Scientist: What is the starting design, and how does it sit?

The target, from bacterial RNA polymerase subunit sigma-70: MTVKEYLHQAYRLDQRIKSDTMEAQNLREMAGSVSAIQYDKDRVQTSRNTEAPFARTLEKLWDLEQRIARELEMLSDLKKQIREVIEAVPDTDERMVLKYRYIHNYTWEQIGTELCADARTIRRWHGNALLHASLPENPIEI

The starting nanobody: EVQLVESGGGLVQAGGSLRLSCVASGITLSNDLLAWYRQPPGNERDWVATIYGGYTLYADSVKGRFTVSRDNAKNTLYLQMNSLEPEDTATYYCWDVSNDIWGQGTLVTVSS

Backbone model:
């Protein structure tokens, strides 16, 4: 795993949590729809057959919600580790570029504005920062 | 300068309600993954709720009692807390997960 791949994991985990959150909402809506169907079909023998899909949907929802909580904790831990990696980079400008990019998810334009530097300078500092950064002893892998 | 500032905490009787606010400055919350956490006295920080876009999720302990929402025009995240119980006593924090910015926290105390 390269230093760039390691640092980029924070963005990837952020995107995974967002996707999981959307999926959890979809499961919640499905559970609501299944409950409405069960009400309408109390006199039909299908209530037992409908209960298994409803119970499975609620179980998936609960499991997904627990996963989201763990992913949030992992992202917090990963960003703590990334901050330590960044602090070991000797150059101040290089540290600031890495921090804005990989901790705070700024765009390159936003970084340029914040650091009062053009895009060529920001790309140079970023490239040098990646060369000067080292993986931690026990890198978190998402 | 980027910061999140929580407010709305205080002392409330069991069964009561509070609305917490988290105002952002220097960043825009509208497209971010946002969360509420709480830290009970002497305990670790616990997840309460997450919001992304129109999608919301809640810890089991607060489902049906708490509602997270966002007002994009005011750049503010809210936590409406109803039917409060003594175990809800904690310092409540907002977290912009995507930008890794935490607020300072606001204390909520629920008395019997």
């Amino acid at each position: 795993m390269t230093v760039k791949e390691y640092l980029h994991q924070a963005y990837r985990l952020d995107q995974r949590i967002k996707s999981d959150t959307m999926e959890a909402q979809n499961l919640r809506e499905m559970a609501g729809s299944v409950s409405a169907i069960q009400y309408d079909k109390d006199r039909v023998q299908t209530s037992r057959n409908t209960e298994a899909p409803f119970a499975r949907t609620l179980e998936k929802l609960w499991d997904l919600e627990q996963r989201i909580a763990r992913e949030l904790e992992m992202l917090s831990d990963l960003k703590k580790q990334i901050r330590e990696v960044i602090e070991a980079v000797p150059d101040t400008d290089e540290r600031m570029v890495l921090k804005y990019r990989y901790i705070h998810n700024y765009t390159w334009e936003q970084i340029g504005t914040e650091l009062c530097a053009d895009a060529r300078t920001i790309r140079r500092w970023h490239g040098n920062a990646l060369l000067h950064a080292s993986l931690p002893e026990n890198p978190i892998e998402i | 300068e980027v910061q999140l500032v929580e407010s709305g905490g205080g002392l409330v009787q069991a069964g009561g309600s509070l609305r917490l606010s988290c105002v952002a400055s220097g960043i825009t919350l509208s497209n971010d993954l946002l969360a509420w956490y709480r830290q009970p006295p002497g305990n670790e920080r616990d997840w309460v709720a997450t919001i992304y876009g129109g999608y919301t999720l809640y810890a089991d302990s607060v489902k049906g009692r708490f509602t997270v929402s966002r007002d994009n025009a005011k750049n503010t995240l809210y936590l409406q807390m109803n039917s409060l119980e003594p175990e809800d006593t904690a310092t409540y924090y907002c977290w912009d997960v995507s930008n890794d910015i935490w607020g300072q926290g606001t204390l909520v105390t629920v008395s019997s």

Colleague: All structures and binding effects here come from computation, not measurement. Numbering is sequential along each chain.

The nanobody lies against a mostly helical surface. In CDR1, L33 rests on target I17 and K18, while CDR2 covers target K18, T21, M22, Q25 and I68. CDR3 hydrogen-bonds to target D14, K18, K79, H104 and N105, and forms a salt bridge with target R83.

Scientist: Take Y52W+D100K. Binder Y52 touches target K18 and M22; binder D100 touches target K79 and I103 and pairs with R83. Is predicted binding better or worse?

Colleague: Far worse, with no reliable placement of the nanobody. Lysine may repel target R83, but its effect can't be separated from the tryptophan's.

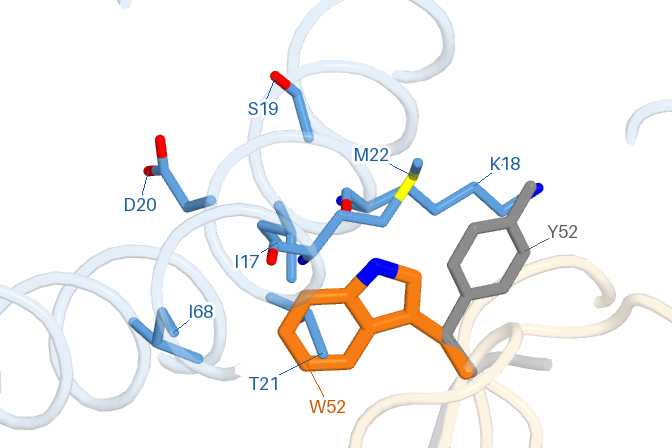
Y52W overlaid on the parent pose near target K18, T21 and M22, with the old side chain gray, the new one orange and target residues blue. The close-ups each come from a single predicted structure, whose polar contacts are dashed; the text counts only contacts that most of the models share.

Scientist: Binder V97 rests on target L72, and its backbone bonds to target K79. How does binding shift with V97W?

Colleague: Sharply downward in the prediction, and no convincing pose emerges. The indole ring is probably too large for the space valine occupies.

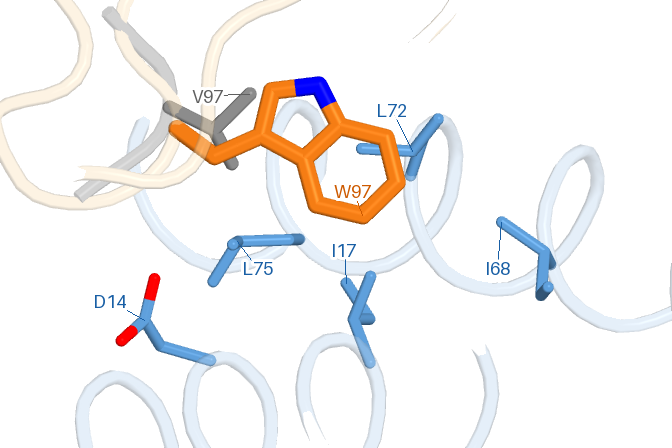
V97W overlaid on the parent pose near target I17, L72 and L75.

Scientist: Binder N99 hydrogen-bonds with target H104. Is N99R likely to reinforce the interaction?

Colleague: Yes, it is predicted to, and N99R joins the parent sequence. Arginine keeps the same bonds to target H104, so the contacts don't explain the gain.

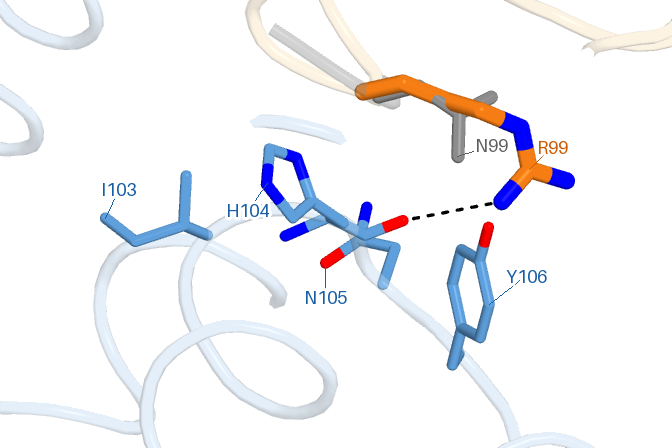
N99R beside target I103, H104, N105 and Y106.

Scientist: Binder Y55 lies on target T21, M22 and Q25. Binder S98 bonds to target D14 and, through its backbone, K79 and N105. How does Y55T+S98I stack up against the parent sequence?

Colleague: Far behind, as modelled. T55 loses target M22. I98 touches target D14, K18 and N105 but keeps only the bond to K79, and binder V97 loses its own bond there. Either the missing ring or a greasy side chain among polar neighbours could be responsible.

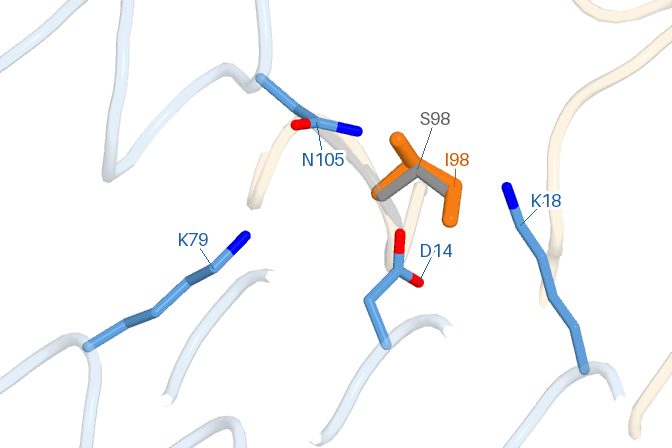
S98I among target D14, K18, K79 and N105.

Scientist: Y52D+S98A replaces the ring on target K18 and M22 and the hydroxyl bonded to target D14. Better or worse?

Colleague: Predicted binding is worse. D52 gains a salt bridge to target K18 and a hydrogen bond to T21, while A98 keeps only its backbone bonds. Losing the bond to target D14 may outweigh those gains, though neither edit is isolated.

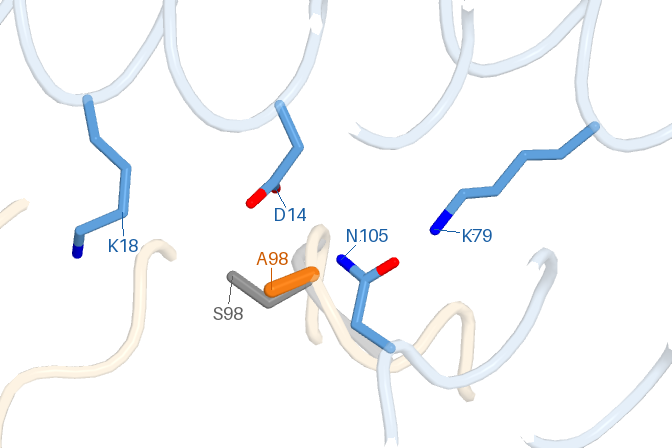
S98A among target D14, K18, K79 and N105.

Scientist: Does binding shift with Y52F alone, which removes the hydroxyl from that ring on target K18 and M22?

Colleague: Computed binding stays about the same. Phenylalanine touches both residues plus target T21, suggesting the hydroxyl contributes little. The parent sequence keeps tyrosine.

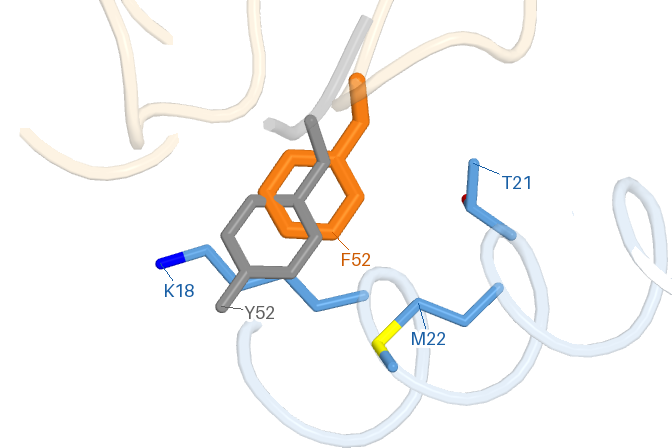
Y52F beside target K18, T21 and M22.

Scientist: Y52I+Y58W replaces that same ring along with binder Y58, which has no lasting target contact. Is the interaction reinforced?

Colleague: No, it is expected to weaken. I52 touches target K18 and T21 but not M22, and W58 still has no steady partner. A branched side chain may fit poorly, or tryptophan may disturb the loop indirectly.

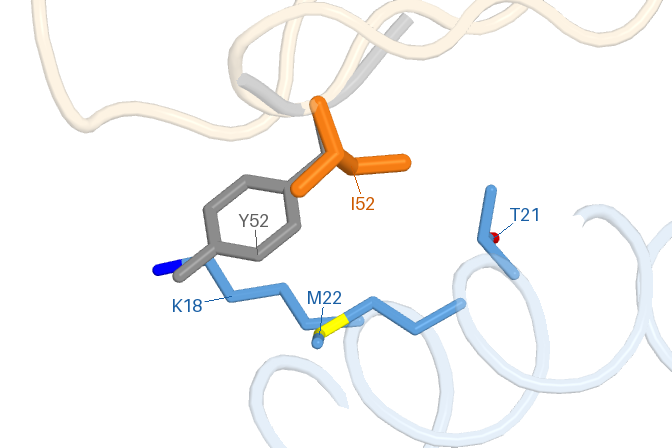
Y52I beside target K18, T21 and M22.

Scientist: Binder N31, in CDR1, only grazes target K18. How does N31D compare?

Colleague: Roughly level in the prediction, so it isn't kept. D31 makes a backbone hydrogen bond to target K18, while the binder's framework residue W47 loses target A69. These changes may offset each other.

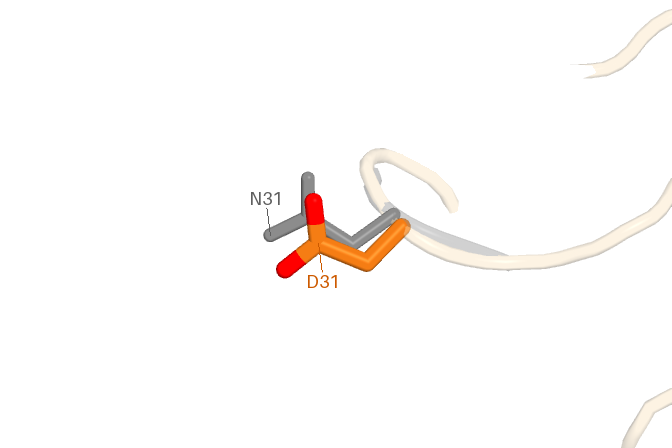
N31D, with no target residue close enough to be drawn.

Scientist: Binder T50 just brushes target L72, and binder D100 pairs with target R83. Does T50I+D100L leave binding better or worse?

Colleague: Far worse, by prediction, with no dependable pose. Leucine can't form the salt bridge, and isoleucine may crowd position 50; either could matter.

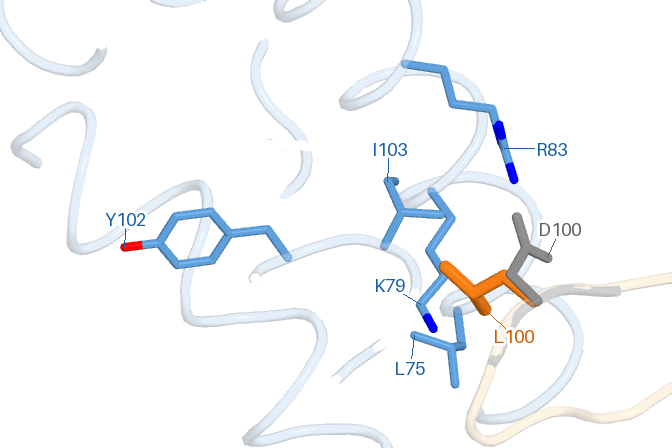
D100L overlaid on the parent pose near target K79, R83 and I103.

Scientist: Y52G+S98T again changes the ring on target K18 and M22 and the serine bonded to target D14. How does binding shift?

Colleague: Predicted binding shifts upward, and both edits enter the parent sequence. Binder G52 and G53 now make backbone bonds to target T21, and binder T56 adds a bond to target R28. T98 keeps the bond to target D14 and also nestles against it. Its bond to target N105 disappears, as does packing elsewhere on target A69, S76 and K79. Glycine plausibly lets CDR2 settle closer while threonine preserves the hydroxyl, but neither can take sole credit.

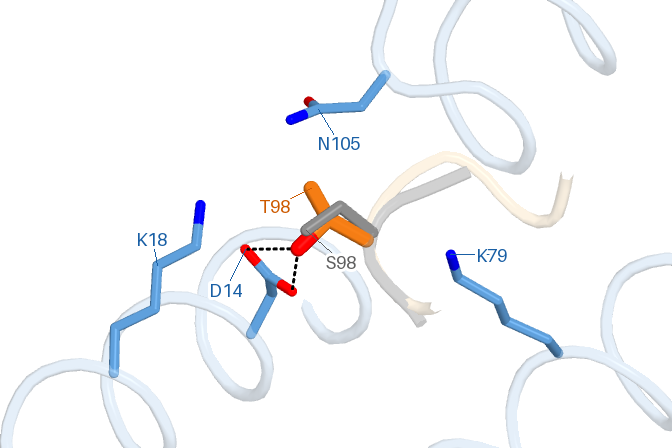
S98T among target D14, K18, K79 and N105.

Scientist: Binder D100 now pairs with target R83 and touches I103. Would D100P reinforce the interaction?

Colleague: No, it is predicted to undermine it severely, leaving no trustworthy pose. Proline removes the charge and constrains the backbone, and either might unsettle CDR3.

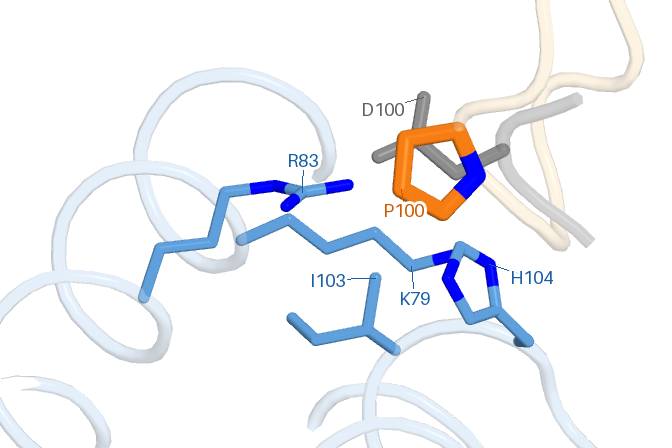
D100P overlaid on the parent pose near target R83 and I103.

Scientist: How does T50M compare, given binder T50's glancing contact with target L72?

Colleague: Far behind in computed binding. M50 and binder W95 both press on target L72, but the pose shifts, breaking the bonds from binder G53 to target T21 and from binder T56 to target R28 that had been gained. The extra bulk seems to displace CDR2.

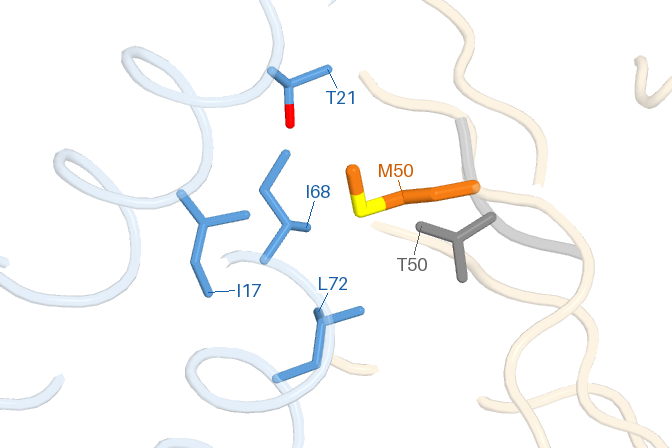
T50M near target I17, T21, I68 and L72.

Scientist: D100E lengthens the acidic side chain paired with target R83. Better or worse?

Colleague: Far worse as modelled, and the nanobody has no clear placement. Since the charge is unchanged, this position probably needs aspartate's shorter reach too.

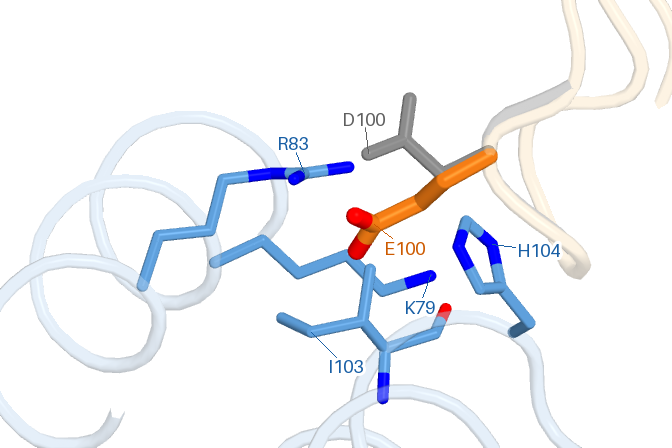
D100E overlaid on the parent pose near target R83 and I103.

Scientist: Binder Y55 now touches target T21, A24, Q25, R28, L61 and E65, and hydrogen-bonds to that glutamate. How does binding shift with Y55T alone?

Colleague: Steeply downward, according to the prediction. T55 reaches only target T21 and Q25, and binder G52 and G53 lose their bonds to T21. Gains elsewhere, including a salt bridge from binder K63 to target E65, don't compensate. The tyrosine likely anchors the loop.

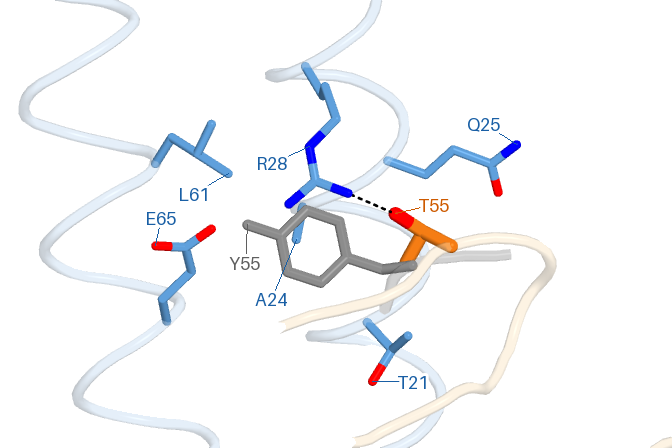
Y55T among target T21, A24, Q25, R28, L61 and E65.

Scientist: Binder N31 now bonds to target K18 through its backbone. Is N31G likely to reinforce binding?

Colleague: No, binding is expected to stay about as it is, and N31 remains. Glycine makes the same backbone bond, so the side chain seems dispensable.

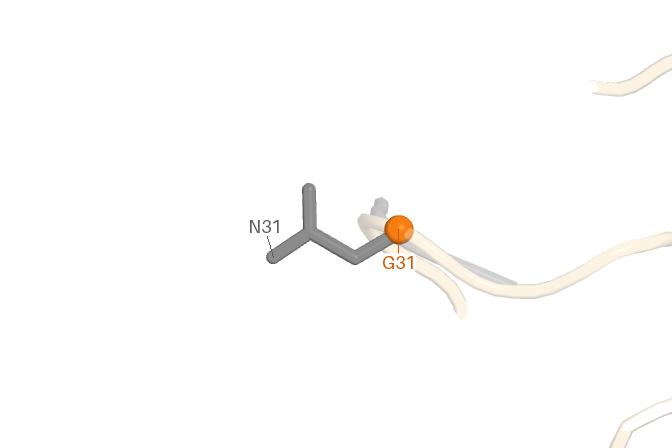
N31G, with no target residue close enough to be drawn.

Scientist: Which design is best overall?

Colleague: Y52G+S98T+N99R, with a confidently modelled interface and far better predicted binding than the start.

Its sequence: EVQLVESGGGLVQAGGSLRLSCVASGITLSNDLLAWYRQPPGNERDWVATIGGGYTLYADSVKGRFTVSRDNAKNTLYLQMNSLEPEDTATYYCWDVTRDIWGQGTLVTVSS

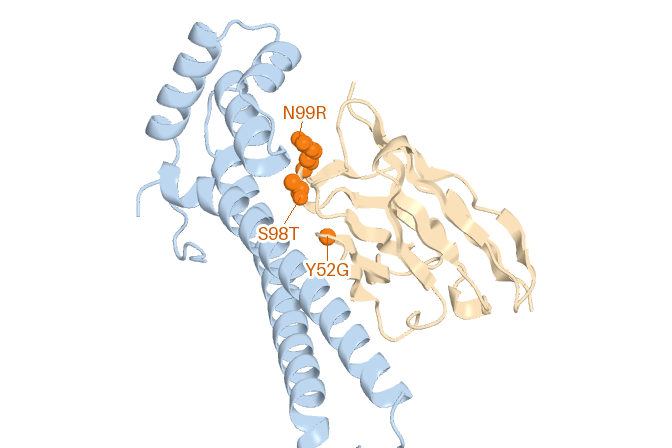
The final complex, with the target pale blue, the binder pale orange and the side chains changed by Y52G+S98T+N99R as orange spheres.

Scientist: What does this target want from a binder?

Colleague: The predictions favor two anchors: binder Y55, spread across the target's helices and bonded to target E65, and binder D100, paired with target R83. They also favor glycine at binder position 52, its backbone against target T21, together with threonine at 98 offering a hydroxyl to target D14. Arginine helps at binder position 99 for unclear reasons, while position 31 tolerates aspartate or glycine.

On the binder, they argue against bulk at 50 or 97, shrinking Y55, and replacing D100, even with glutamate. Removing the hydroxyl at 98 also looks unfavorable, though that evidence comes only from paired edits.